Designing a minibinder for a universal stress protein

The target is a universal stress protein from a Woeseiaceae bacterium.

Target sequence: MLPNIKTILYCTSLGPHAPYIFGYACTLAKSLDAKIVAVHVIETLNRKQKTLLQGYAGQGRLHELLDQAHEQALAEFPKQVQERLKPVCSDAWDQLVSEILVLEGDTETRILETITTKNADLVIVGAHTESSLIDRMIGSTARSLAKKSPVPVLIVQVPEDVGNASV

Starting binder sequence: QYAKLFPKNSGYGVKEIEPGTLLVRLPIFAKPKEKNKIVDILTIVKIKFDSQGNEISEEEIEEELQ

Co-folded model of the target and the binder:
């Protein structure tokens, strides 16, 4: 029996290449009659950074600042995802995209968890997590997903001139 | 510019640039710019502390990312 792909997990860093990569998710979702779950992970502080903060006593103002940024990110980032990506598929957005997830944490961990919780059949990520293409190596997130994902992973390469296109 | 001190695709960040001075990076927000352009805005809060750990000053710095 052939695989039945009905849920595509599209993972984005919201970088300049996100619309190009999203185009592949849209094309596949249309062809397969599948739905896209879009996920963006806001990376939280690592252990070294947390330790640095703990070294400054009386940090109530800093804690409040981080809490305010957290609330703002959760409120605004779903809109940012939609604003960045909707032009790619225009009127098809509501038909193709079933859900936008904005998560906080470790990018690999949150994506792997989401594959299971959303019953994804296919994962789509860009080959690079940064806009620079100087080092054509596959980024750490794409490599980790290729090793650990319980479902197929489509790694999308980006041509050198897409992110730098002028008018 | 402060953008080079932090990875472009990370969310939060903290760096001590000198004793008692922290740079706190906030998540990168997209904002509209003229004529259908969207730009990413890096927000850094520079916080200075005295020897007692009390905040002396706070400066918010915004940079447009390419």
């Amino acid at each position: 029996m052939l695989p039945n792909i009905k849920t595509i997990l599209y993972c984005t860093s919201l970088g300049p290449h996100a619309p190009y990569i999203f185009g592949y998710a849209c094309t596949l979702a249309k062809s397969l009659d599948a739905k896209i779950v879009a996920v963006h992970v806001i990376e939280t502080l690592n252990r070294k950074q947390k330790t640095l903060l703990q070294g400054y006593a009386g940090q109530g103002r800093l804690h409040e600042l981080l809490d305010q940024a957290h609330e703002q990110a959760l409120a605004e980032f779903p809109k940012q995802v939609q604003e960045r990506l909707k032009p790619v598929c225009s009127d098809a957005w509501d038909q193709l995209v079933s859900e936008i997830l904005v998560l906080e944490g470790d990018t690999e961990t949150r994506i792997l968890e989401t594959i299971t919780t959303k019953n994804a059949d296919l994962v789509i990520v860009g080959a690079h997590t940064e806009s620079s293409l100087i080092d054509r190596m596959i980024g750490s997130t794409a490599r980790s997903l290729a090793k650990k994902s319980p479902v197929p992973v489509l790694i999308v390469q980006v041509p050198e001139d897409v992110g730098n296109a002028s008018v | 510019q402060y953008a080079k001190l932090f990875p472009k695709n990370s969310g939060y960040g903290v760096k001590e640039i000198e004793p008692g001075t922290l740079l706190v990076r906030l998540p990168i927000f997209a904002k509209p710019k003229e004529k259908n352009k969207i730009v990413d805005i890096l927000t850094i809060v520079k916080i200075k502390f005295d020897s007692q750990g009390n905040e002396i000053s706070e400066e918010e710095i915004e940079e447009e990312l390419q």

All structures and binding effects here are computed, and none is measured.

1. Problem: What is the expected binding outcome of Y12I with I47F? Solution: Binding is predicted to improve, so both substitutions enter the baseline. The binder's loop residue Tyr12 packs against target Ile42, Leu45 and Leu66 and hydrogen-bonds to Glu43, His70 and Glu104. Isoleucine gives up those bonds and lies against Leu45, Leu66, Ala69 and His70. In strand 4, Phe47 keeps isoleucine's contact with target Leu62 and also reaches Leu65. Nonpolar packing plausibly suits this leucine-rich surface, though neither substitution can be credited alone.

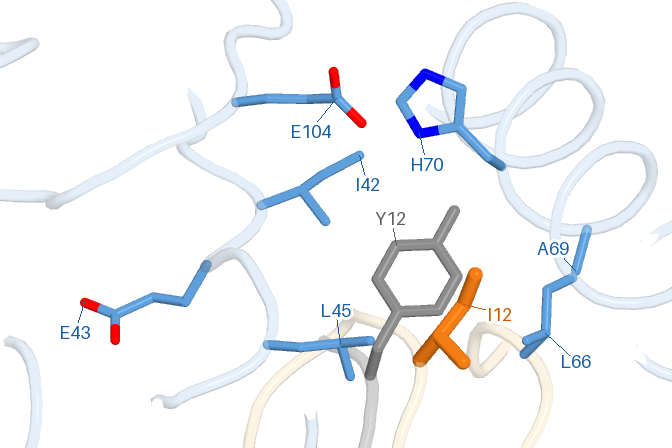
Y12I beside target Ile42, Glu43, Leu45, Leu66, Ala69, His70 and Glu104, with the old side chain gray, the new one orange and the target's residues blue. Throughout, dashed lines are the polar contacts of just the one model drawn; the description keeps to bonds found in a majority of the models.

2. Problem: How is the L26N mutant predicted to bind compared with the baseline? Solution: It is predicted to bind far more weakly and is dropped. The binder's loop residue Leu26 rests on target Leu65, whereas asparagine only grazes Leu65 and Ala69. Binder Ile12 also loses target Leu66. A polar amide is probably a poor cover for this greasy stretch of helix.

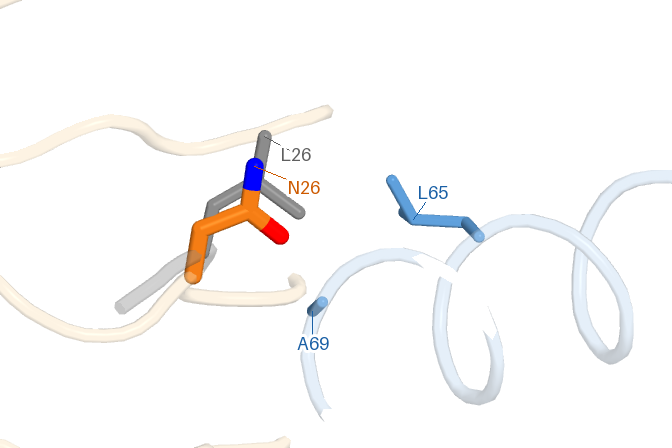
L26N with target Leu65 and Ala69.

3. Problem: Is the combination of I12L, G20N, V45T and F47I predicted to be affinity-enhancing, affinity-reducing or affinity-neutral? Solution: Strongly affinity-reducing in the prediction, so the baseline stands. The mutant cannot be placed reliably, leaving its contacts unknown. Besides altering two loops, it makes the binder's Val45 more polar and shrinks Phe47, both of which cover target Leu65 from strand 4. That may matter, but the cause is not isolated.

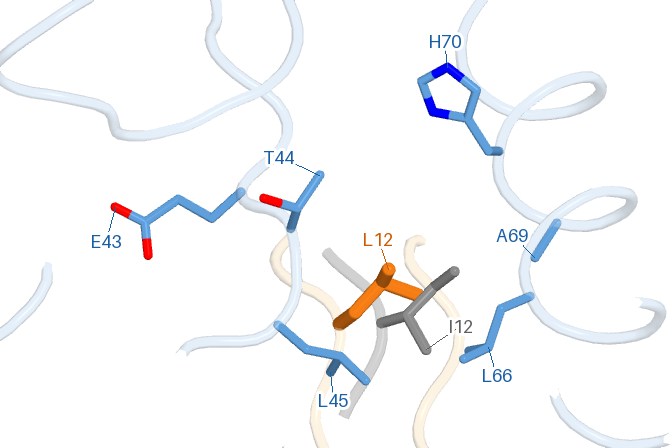
I12L with target Leu45, Leu66, Ala69 and His70.

4. Problem: Is the F29R mutant worth synthesizing, going by its predicted affinity? Solution: No, it is predicted to bind worse, and Phe29 stays. From the binder's strand 3, the ring lies against Gln72, Phe77 and Gln80 on a target helix. Arginine finds no lasting partner, even with target Glu76 nearby. The site seems to favor a flat hydrophobic face over a flexible, charged chain.

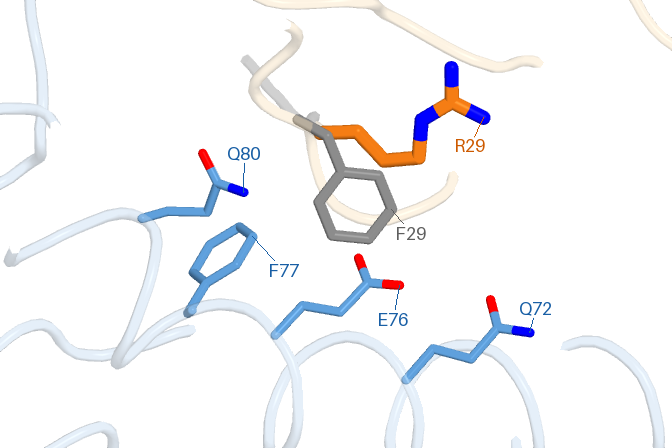
F29R with target Gln72, Glu76, Phe77 and Gln80.

5. Problem: What binding outcome is expected from I12L with F49R? Solution: Little change is predicted, and the baseline is kept. Binder Leu12 retains target Leu45 and Ala69 but loses Leu66 and His70. In strand 4, Arg49 still packs against target Tyr56, gives up phenylalanine's contact with Gln59, and hydrogen-bonds to the backbone of Gly55 and Tyr56. The binder shifts position, and the new bonds may offset the lost packing.

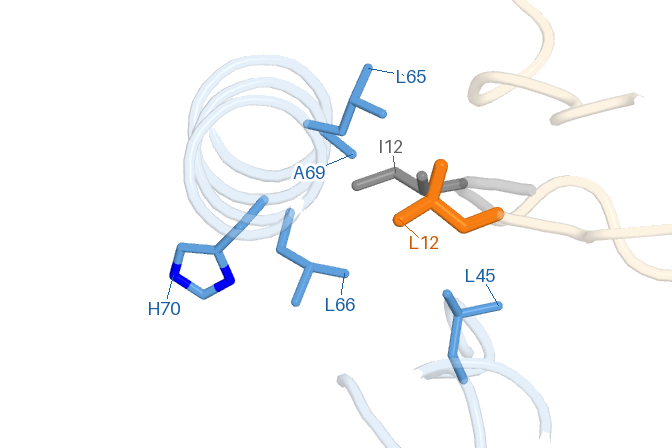
I12L with target Leu45, Leu65, Leu66, Ala69 and His70.

6. Problem: How does the mutant with F49L and E58Q compare with the baseline? Solution: It is modelled to bind more weakly and is set aside. Binder Leu49 touches target Tyr56 but no longer Gln59. In strand 5, neutral Gln58 loses glutamate's salt bridge to target Arg61, which pairs with binder Glu55 instead. The smaller side chain, the lost charge or both could be responsible.

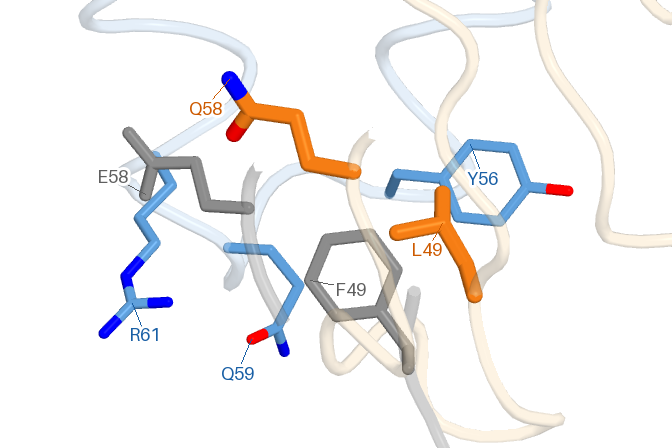
F49L and E58Q with target Tyr56, Gln59 and Arg61.

7. Problem: Do K8R, S10R, F49E and E58D together enhance the computed affinity, reduce it or leave it alone? Solution: They are predicted to reduce it sharply, and none is kept. No dependable bound structure emerges. In the baseline, the binder's loop residue Lys8 touches target Leu133, and Ser10 hydrogen-bonds to His40 and sits against Phe77. Arginine may crowd the serine's site, Glu49 removes a ring from target Tyr56, and the shorter Asp58 may fall short of Arg61. These possibilities cannot be separated.

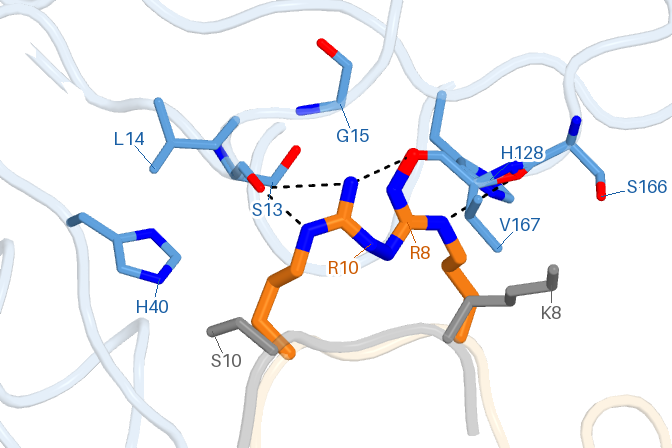
S10R and K8R with target Ser13, Leu14, Gly15, His40, His128, Ser166 and Val167.

8. Problem: Is F49Y worth making, judged by its predicted binding? Solution: Yes, it is predicted to bind better and joins the baseline. Binder Tyr49 packs against target Tyr56 and Gln59, just as phenylalanine does. The gain belongs to this substitution, but the contacts do not explain it. Keeping the ring while adding a hydroxyl may suit these partly polar neighbours.

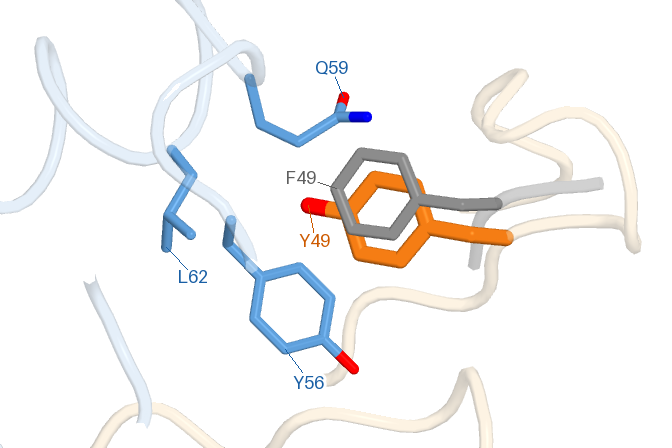
F49Y with target Tyr56, Gln59 and Leu62.

9. Problem: What is the expected effect of I12L, I28A, F29K and D40Y together? Solution: Binding is predicted to be much diminished, so the baseline holds. Binder Leu12 loses target Leu45 and Ala69, while Ala28, like the loop isoleucine it replaces, scarcely reaches the target. Lys29 merely brushes Gln72 and Gln80, where phenylalanine covers the helix from Gln72 to Gln80. In strand 4, Tyr40 turns aspartate's salt bridge with target Arg84 into a hydrogen bond. Losing the ring is a likely contributor, given F29R.

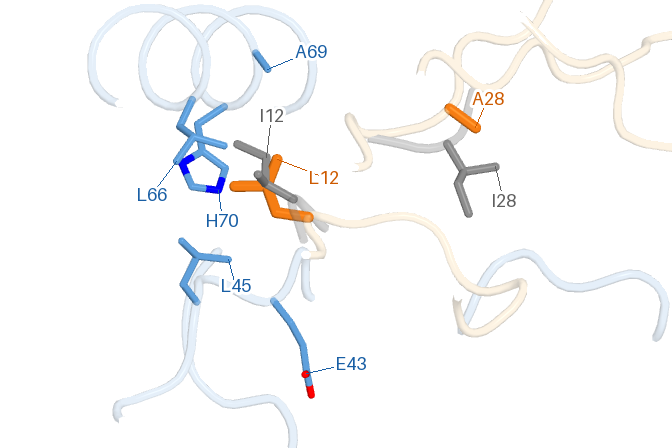
I12L and I28A, with target Glu43, Leu45, Leu66, Ala69 and His70 drawn.

10. Problem: How is the mutant with I12V, G20S, L22M and D40S expected to bind relative to the baseline? Solution: Far more weakly by prediction, and it is discarded. The smaller binder Val12 keeps only target Leu66. In strand 2, Met22 holds Leu52 and Tyr56 but loses leucine's contact with Leu62, and Ser40 gives up the salt bridge to Arg84. Loop residue Ser20 gains a backbone hydrogen bond to target Tyr56, apparently too little to compensate.

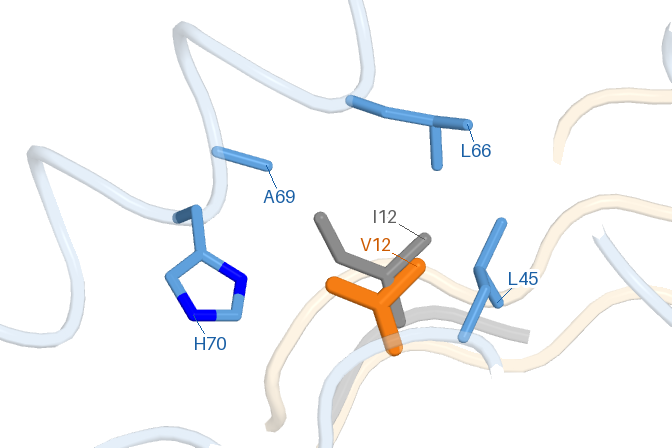
I12V with target Leu45, Leu66, Ala69 and His70.

11. Problem: Is P7N with S57E predicted to be affinity-enhancing, affinity-reducing or neutral? Solution: Affinity-reducing, as modelled, so the pair is not adopted. The binder's loop residue Pro7 lightly touches target Gln49, and asparagine makes no stable contact. Position 57, in strand 5, has no lasting partner as serine or glutamate. Binder Lys8, Leu22 and Pro27 lose target Glu130, Leu62 and Phe77 respectively, suggesting an indirect effect.

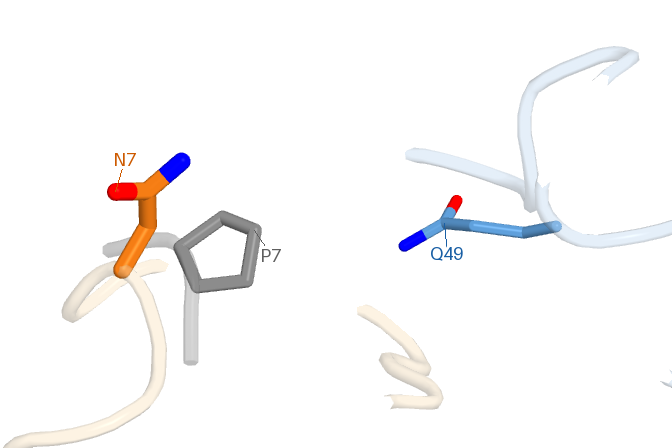
P7N with target Gln49.

12. Problem: Does the predicted affinity of P7N alone make it worth synthesizing? Solution: No, it is expected to bind worse, and the baseline is unchanged. Binder Asn7 again finds no partner, Lys8 loses target Glu130, and Val14 trades Gln49 for Leu45. Removing proline's rigid ring may loosen the loop in this sequence, although the contacts do not settle the cause.

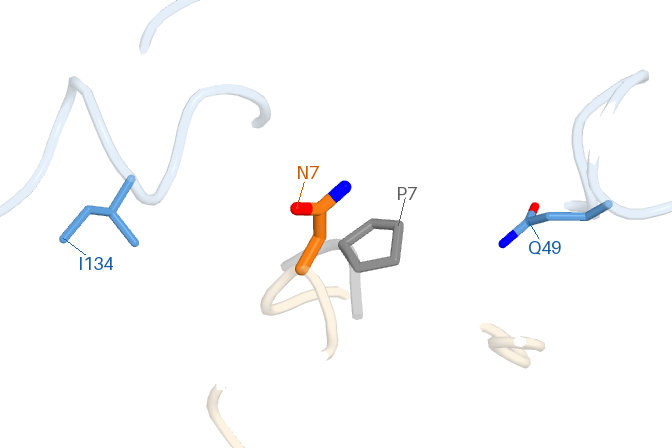
P7N with target Gln49 and Ile134.

13. Problem: What binding outcome is expected from I28K with A30L? Solution: The prediction is far weaker binding, and neither is kept. The mutant has no trustworthy placement on the target. In the baseline, binder Ile28 grazes target Phe77, and the backbone of Ala30, in strand 3, hydrogen-bonds to Gln80. Added charge and bulk on either side of binder Phe29 may disturb its seat on the helix.

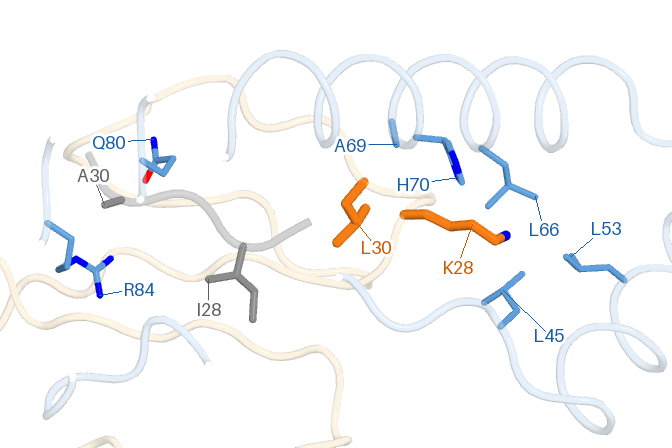
A30L and I28K laid onto the earlier design's pose, with target residues including Leu66, His70, Gln80 and Arg84.

14. Problem: How does the mutant with V14I, E16P, A30P and E58R compare with the baseline? Solution: It is predicted to bind much more weakly and is left behind. Its bound position is uncertain. In the baseline's strand 1, Val14 packs against target Gln49, Leu52 and Leu53, and Glu16 lies against Leu52 and hydrogen-bonds to Tyr56. Prolines lack a backbone NH and may distort strands 1 and 3, while Arg58 puts a like charge where target Arg61 had a partner. Any of these could contribute.

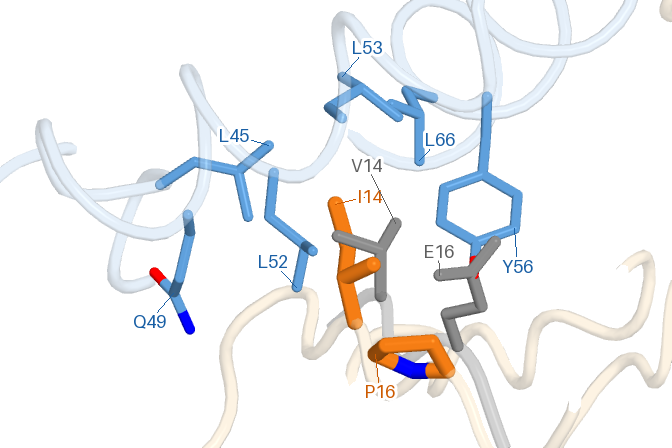
V14I and E16P with target Leu45, Gln49, Leu52, Leu53, Tyr56 and Leu66.

15. Problem: Are P7N, G20N, R25K and S57E together expected to be affinity-enhancing, affinity-reducing or neutral? Solution: Affinity-enhancing in the prediction, and all four enter the baseline. Binder Gly20 only skims target Tyr56, whereas Asn20 hydrogen-bonds to it through the backbone. Asn7 brushes target Glu130 instead of Gln49, and positions 25 (strand 2) and 57 still have no steady partner. Since P7N with S57E fares worse, G20N, R25K or both appear to make the difference. The new bond is no guarantee, as Ser20 makes it too in a poorer mutant.

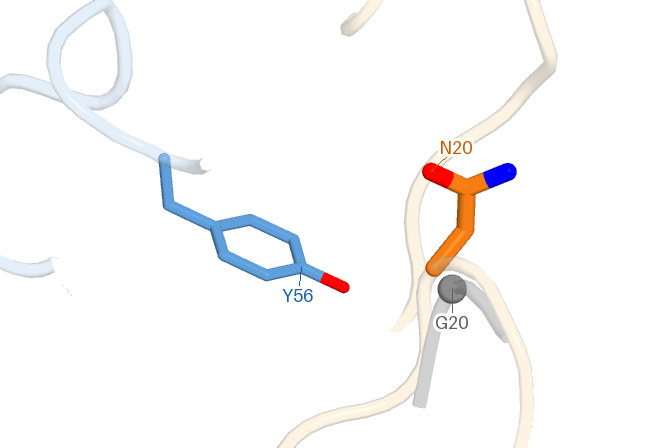
G20N with target Tyr56.

16. Problem: Is G11Y with L22W worth making on the basis of its computed affinity? Solution: No, it is predicted to bind far worse, and the baseline stays. No reliable complex is obtained. The binder's loop residue Gly11 just reaches target Ile42 and Glu43, while Leu22 fits among Leu52, Tyr56 and Leu62. Large rings may overfill these spaces, or the loop may need glycine's flexibility.

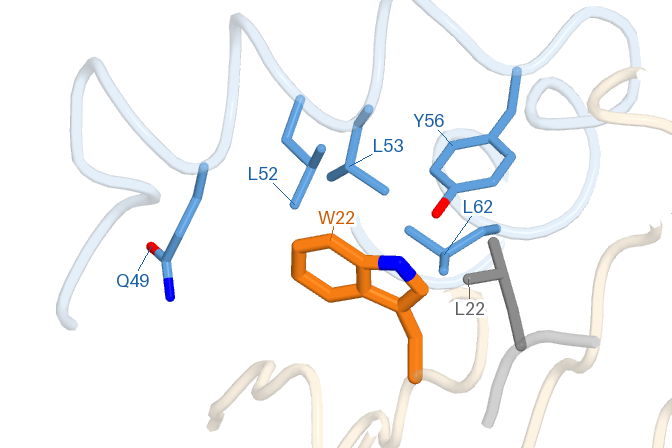
L22W with target Gln49, Leu52, Leu53, Tyr56 and Leu62.

17. Problem: What is the expected outcome of N20E with L22Q? Solution: Greatly diminished binding is predicted, so both are dropped. The mutant cannot be positioned with confidence. Glu20 adds charge where binder Asn20 bonds to target Tyr56, and Gln22 brings a polar amide to the site lined by Leu52, Tyr56 and Leu62. The latter seems a poor match, but is not tested alone.

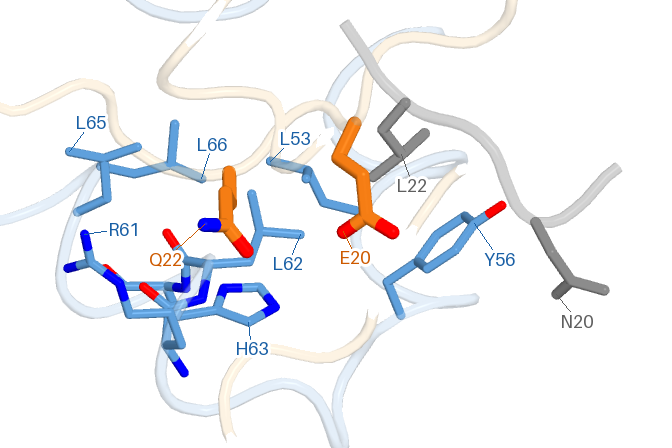
L22Q and N20E laid onto the earlier design's pose, with target Leu53, Tyr56, Arg61, Leu62, Leu65 and Leu66.

The best design is mutant 15, which carries P7N, Y12I, G20N, R25K, I47F, F49Y and S57E. It is predicted to bind far better than the starting binder, with a confidently modelled interface.

Final binder sequence: QYAKLFNKNSGIGVKEIEPNTLLVKLPIFAKPKEKNKIVDILTIVKFKYDSQGNEIEEEEIEEELQ

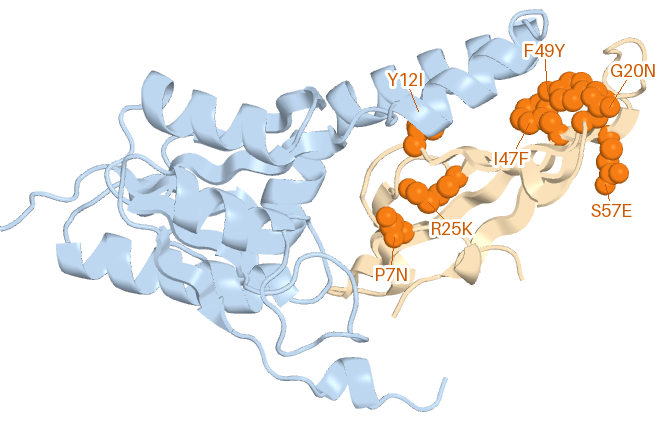
The whole final complex, with the target pale blue, the binder pale orange and the side chains that differ from the start as orange spheres.

On this target, the predictions favor hydrophobic cover for the helical surface formed by Leu52, Leu53, Tyr56, Leu62, Leu65 and Leu66. The binder supplies it with medium-sized aliphatic side chains at Ile12, Val14, Leu22, Leu26 and Val45, and a ring at Phe47. Binder Pro27 and aromatic Phe29 extend the cover to target Ala73 and Phe77. At binder position 49, beside target Tyr56 and Gln59, tyrosine is preferred to phenylalanine.

Around this core, the favored design places acidic Asp40 and Glu58 against target Arg84 and Arg61. Its Ser10 hydrogen-bonds to target His40, Glu16 and Asn20 to Tyr56, and the backbone of Ile28 and Ala30 to Gln80.

The clearest things to avoid are polar asparagine at binder position 26 and charged arginine at 29, each predicted to weaken binding on its own. P7N is also unfavorable alone, although it is part of the best combination. The predictions further discourage bulk at binder positions 10, 11, 22 and 30, a polar residue at 22, prolines in the strands and loss of the acidic partners, but that evidence comes only from combined substitutions.